A nanobody against a Rhodococcus three-helix bundle

The surface this nanobody covered was made of one helix face, the loop leading into it, and the end of another helix, with hydrophobic side chains set among polar and charged ones. It belonged to a Rhodococcus protein containing a three-helix bundle dimerization domain. All structures and binding effects described here were computed, and none was measured.

The target sequence was: MTDNVPITARVPRRPPGEDEMLQIELVVARLVACFPAVASTDIDIAVRTAEKRFADAKIRAFVPLLIERAARRDLGDGFHAPRTERA

The starting nanobody, numbered sequentially rather than by an antibody scheme, was: QVQLQESGGGLVQPGGSLRLSCAASGSISSLNFMGWYRQPPGKQREWVATIYRNGAINYADSVKGRFAISRDNAKNTVYLQMNDLKPEDTAVYYCNAVRGGTGSWGQGTQVTVSS

A model of the two together, with the target as the first chain:
């Protein structure tokens, strides 16, 4: 389960994976700023949904970027609203 | 803005089922996502389920396996099938949707699970 880990004073080195979790928290913060008219809980859920997509990725260094890209698309980035779907 | 109207709430016994509907004033195929939240008596509103434009679905742990979200693009409606209802599912259920980075909410429908 994903819990928000509070940002604390810089102290001993963190285990692997905690840096990824902090980067994902920064993704959430950026998305909140980018989508001020979307409820923050919807932003959290979009990020959690994207996390599941990349849970099994072998190369983890790109996971926060991939999460951000997927969540932005799900929240409405790049959407131009035609009245109807293409046939 | 998309206008949303929930329906299908009511009184049901534990173990029972209800299906909620959320009708949208425009095409739901152009929405980024639609979802359901609920507000139990005296508690904060909590997330239940979301369906995204690409068909991806996510559920709160407390309802997973019992609730199912679905949509009918031809009817511009999202559904929440609620099975094996428990007293703790008692809440006002709200539909929401996002289009182009802007969220909209319905007025809510009451679900009461009581023996």
């Amino acid at each position: 389960m994903t819990d928000n880990v509070p940002i604390t004073a810089r102290v001993p080195r963190r285990p692997p994976g905690e840096d990824e979790m902090l980067q994902i928290e920064l993704v959430v913060a950026r998305l909140v700023a980018c989508f001020p008219a979307v409820a923050s809980t919807d932003i959290d859920i979009a990020v959690r949904t994207a996390e599941k997509r990349f849970a099994d990725a072998k190369i983890r260094a790109f996971v926060p970027l991939l999460i951000e890209r997927a969540a932005r698309r799900d929240l409405g980035d790049g959407f131009h609203a035609p009245r109807t779907e293409r046939a | 803005q998309v206008q949303l109207q929930e329906s299908g709430g009511g009184l049901v016994q534990p173990g029972g089922s209800l299906r909620l509907s959320c009708a949208a004033s425009g095409s739901i195929s152009s929405l980024n996502f639609m979802g359901w939240y609920r507000q139990p008596p005296g508690k904060q509103r909590e997330w239940v389920a979301t369906i995204y434009r690409n068909g991806a679905i996510n559920y709160a742990d407390s309802v997973k396996g019992r609730f199912a979200i679905s949509r009918d693009n031809a009817k511009n409606t999202v559904y929440l099938q609620m099975n094996d209802l428990k007293p703790e599912d008692t809440a006002v259920y709200y539909c929401n949707a996002v289009r182009g980075g802007t969220g909209s909410w319905g007025q809510g429908t009451q679900v009461t699970v009581s023996s």

Each trial made one substitution in the binder and was compared with the baseline, the best design up to that point.

We begin in CDR3 with G100->F, at a glycine that only grazed target F79. The result was a large predicted loss. No reliable pose emerged, so the cause was uncertain, though the loop may have lacked room for a ring.

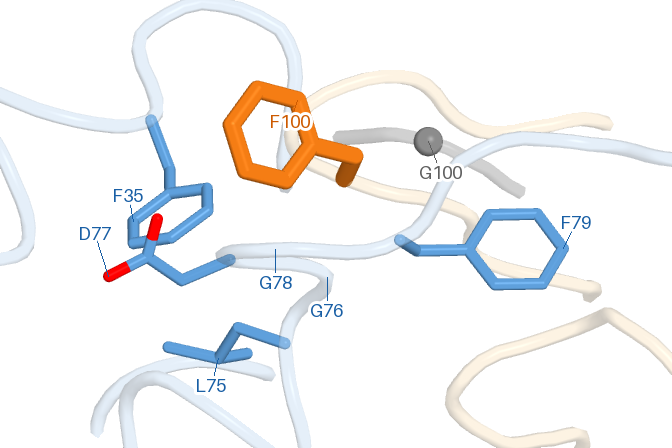
G100->F near target L75, G76 and F79, with the old side chain gray, the new one orange and target residues blue. Here and below, any dashes link polar atoms that lie close in one sampled model; only those that persist from model to model count as bonds in the text.

In CDR2, Y52->I replaced a tyrosine that lay against target A46, T49 and D74 and hydrogen-bonded to the A46 backbone. Predicted affinity decreased sharply. The complex could not be modelled with confidence, perhaps because a short, branched side chain could not cover the same surface as a flat ring.

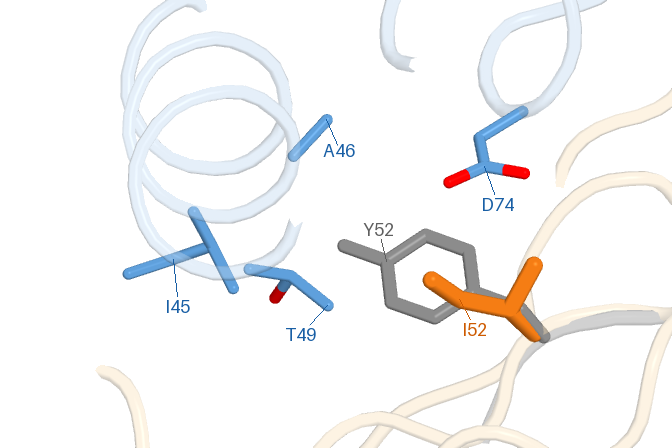
Y52->I beside target I45, A46, T49 and D74.

S27->R changed a CDR1 serine that had no consistent contact with the target. Predicted affinity stayed about level, and the baseline was retained. Arginine found no lasting partner either, suggesting that this position lay outside the working interface.

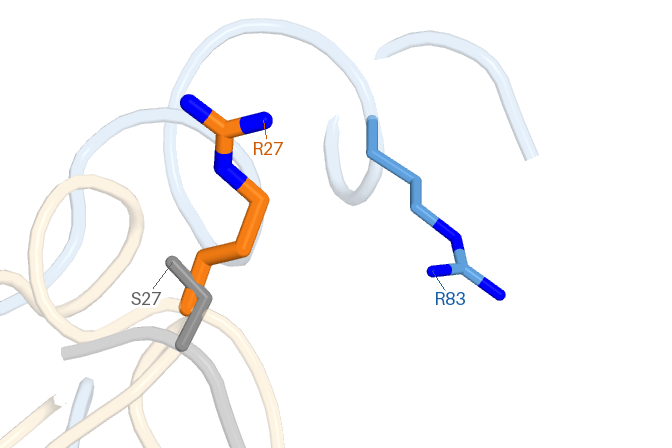
S27->R shown with target R83.

Next came R53->F, at a CDR2 arginine that rested on target F79. This brought a predicted loss. The nanobody adopted a different pose, with the phenylalanine against target A33. An exposed hydrophobic ring may have favored another patch over the original site.

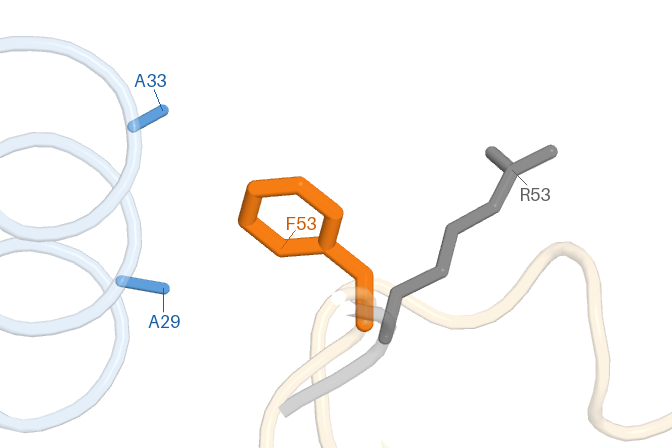
R53->F with target A29 and A33.

N32->M altered the CDR1 asparagine that sat against target L75 and G76. The predicted loss was large, and no trustworthy pose remained. Methionine might seem a natural neighbor for leucine, but this helix end, with its available backbone carbonyls, may have preferred a small amide.

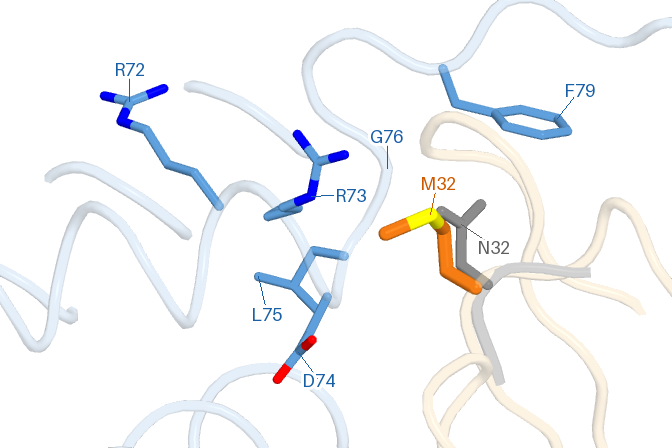
N32->M near target R73, D74, L75 and G76.

Y52->F removed just the hydroxyl from the tyrosine that touched target A46, T49 and D74 and bonded to the A46 backbone. Predicted affinity increased, and this design became the baseline. Phenylalanine gave up the hydrogen bond, kept all three packing partners and added target I45. Elsewhere, binder G101 gained a backbone-to-backbone hydrogen bond with target L75, while binder N32 lost touch with target G76 and binder Y37 lost its bond to target T41. The ring seemed to be what mattered, and it may have settled more snugly without a polar tip.

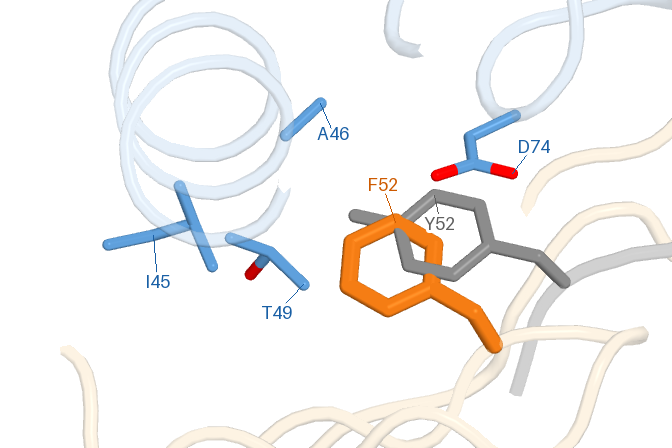
Y52->F against target I45, A46, T49 and D74.

With F52 in place, G100->D changed a glycine that now brushed target L75 and G76. A large predicted loss followed. The aspartate met target F79, the pose shifted, and binder N32 came away from target L75. A negative charge was probably unwelcome beside these nonpolar residues and backbone carbonyls.

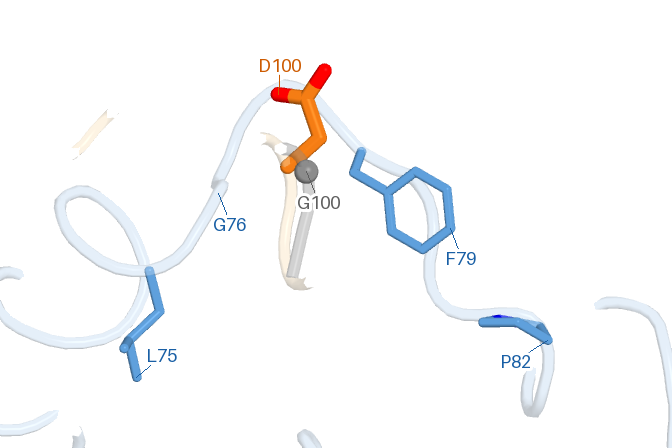
G100->D with target L75, G76, F79 and P82.

Back in CDR1, F33->L replaced a ring that leaned on target D42 and L75. This was a predicted gain, and the baseline now carried both L33 and F52. Leucine kept only the D42 contact, while binder N58 newly reached target I45. A smaller hydrophobic side chain may have let the neighboring residues seat better on the helix.

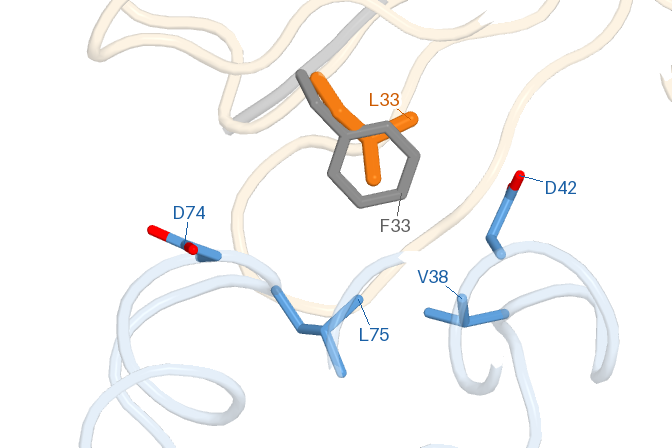
F33->L among target V38, D42, D74 and L75.

G101->M added a side chain to the CDR3 glycine whose backbone hydrogen-bonded to that of target L75. Predicted affinity decreased steeply. Methionine held no stable contact, the pose moved, and binder N32 lost both its packing on target D74 and a hydrogen bond it had by then formed to the target R73 backbone. Glycine probably allowed a close approach or a loop shape that methionine could not.

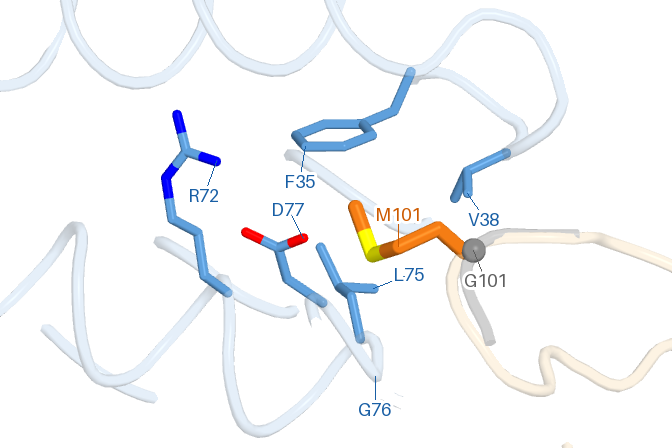
G101->M near target F35, V38, L75 and G76.

N32->Y exchanged the asparagine that bonded to the backbone of target R73 and lay against D74 and L75. The outcome was a large predicted loss. The nanobody bound in another pose in the model, with tyrosine on target A29. The ring was presumably too big to take over the amide's role at the helix end.

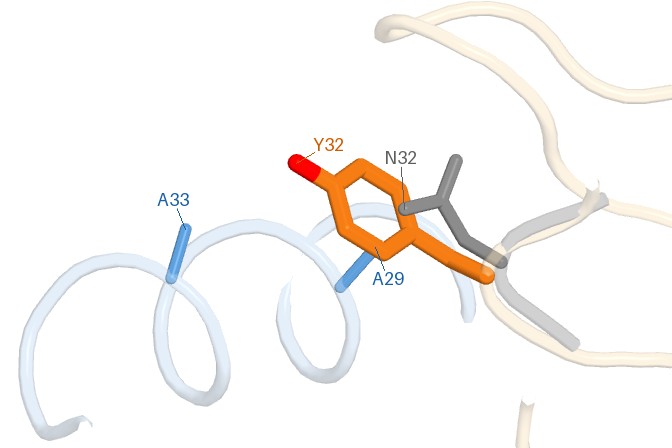
N32->Y with target A29 and A33.

F52->L put an aliphatic side chain in place of the ring spanning target I45, A46, T49 and D74. Predicted affinity decreased by a wide margin, and no dependable pose was found. Hydrophobicity alone was apparently insufficient here, and the breadth of the ring seemed to count.

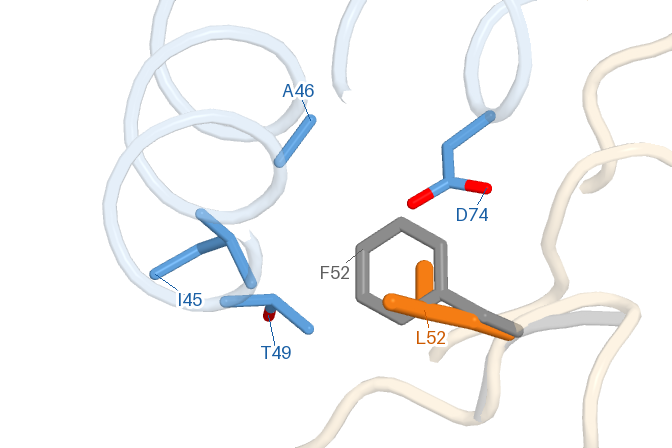
F52->L beside target I45, A46, T49 and D74.

Further along CDR2, N58->L replaced an asparagine that touched target I45 and hydrogen-bonded to target T49. This produced a large predicted loss, leaving the binder's placement uncertain. Leucine is close to asparagine in size but its side chain cannot form hydrogen bonds, which suggested that the link to T49 mattered.

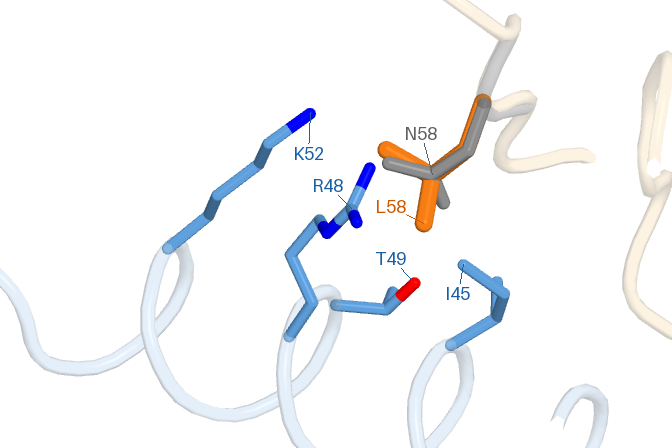
N58->L near target I45, R48, T49 and K52.

V98->L lengthened the CDR3 valine that nestled against target V38. The predicted loss was again large. Without a credible pose, there were no contacts to explain it, although one extra carbon and a different branch point could have spoiled a close fit.

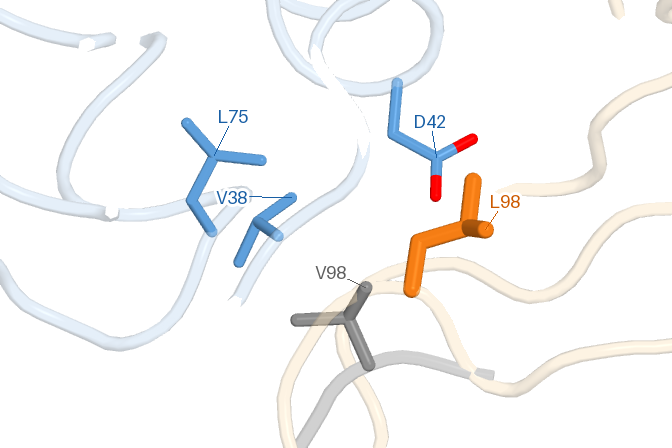
V98->L with target V38, D42 and L75.

G100->N returned to the glycine that skimmed target L75 and G76. Predicted affinity was essentially unchanged, so glycine stayed in the baseline. Asparagine made the same faint contacts. Position 100 therefore did not strictly require glycine, and the earlier losses there more likely reflected the bulk of phenylalanine and the charge of aspartate.

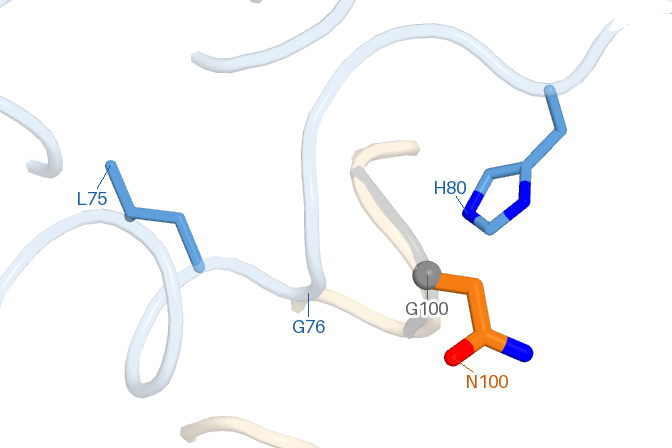
G100->N near target L75, G76 and H80.

N58->F placed a ring where asparagine contacted target I45 and bonded to target T49. Predicted affinity decreased greatly. Phenylalanine did lie against target I45, T49 and K52, but the hydrogen bond was gone. As with leucine, a nonpolar side chain seemed a poor replacement for the threonine's polar partner.

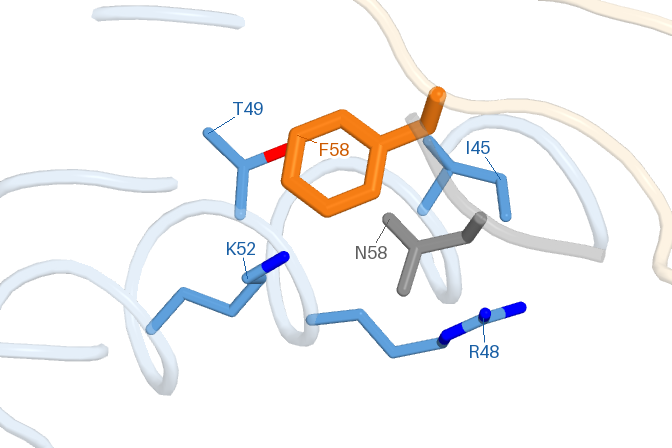
N58->F against target I45, R48, T49 and K52.

N32->D kept the shape of the asparagine that touched target D74 and L75 and bonded to the R73 backbone, but made it acidic. A large predicted loss resulted. The pose changed, bringing the aspartate to target A29. Aspartate cannot donate a hydrogen bond to a carbonyl and could have been repelled by target D74. Together with methionine and tyrosine, it pointed to a need for a small, neutral donor.

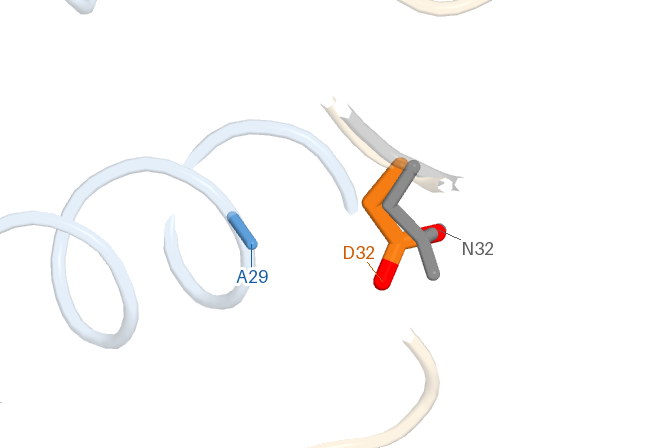
N32->D shown with target A29.

F52->I swapped the ring covering target I45, A46, T49 and D74 for a branched side chain. Here the predicted loss was large, and the model gave no convincing pose. This echoed Y52->I and F52->L, strengthening the inference that the site needed an aromatic ring.

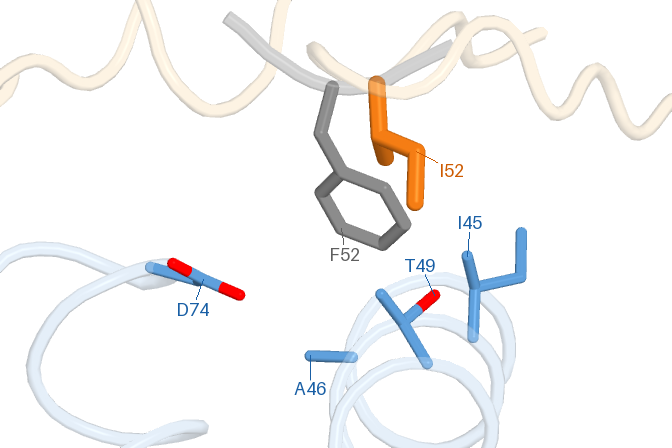
F52->I beside target I45, A46, T49 and D74.

The best design overall carried Y52->F and F33->L. It showed a large predicted gain over the start, with a confidently modelled interface.

Its sequence was: QVQLQESGGGLVQPGGSLRLSCAASGSISSLNLMGWYRQPPGKQREWVATIFRNGAINYADSVKGRFAISRDNAKNTVYLQMNDLKPEDTAVYYCNAVRGGTGSWGQGTQVTVSS

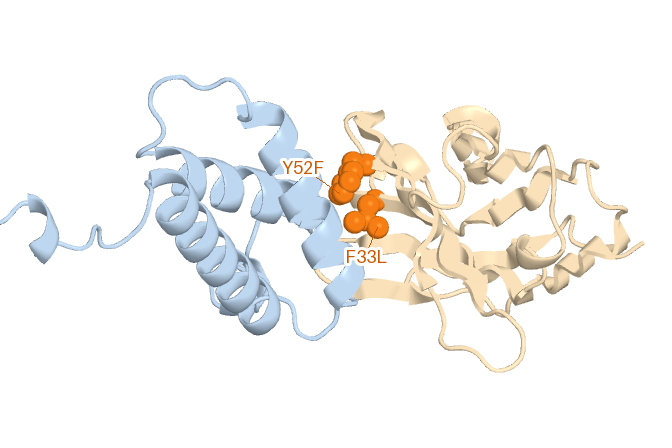
The whole final complex, with the target pale blue, the binder pale orange and side chains that differ from the start as orange spheres.

So what did this target want? The predictions favored an aromatic ring at binder position 52, phenylalanine over tyrosine, spread across target I45, A46, T49 and D74. They favored leucine over phenylalanine at 33, beside target D42, and valine over leucine at 98, against target V38. Asparagine was preferred at both 32 and 58, bonding to the target R73 backbone and T49 respectively, and glycine at 101, whose backbone paired with that of target L75.

Other binder contacts went untested: Y37 and N96 hydrogen-bonded to target D42, W47 and T50 lay on target I45, and the G103 backbone bonded to that of target A37.

The predictions argued against aliphatic residues at binder position 52, nonpolar ones at 58, bulk or negative charge at 32 and 100, a long side chain at 101, and phenylalanine at 53. Overall, they favored slightly trimmed side chains at 33 and 52, with the surrounding asparagines and close backbone contacts left intact.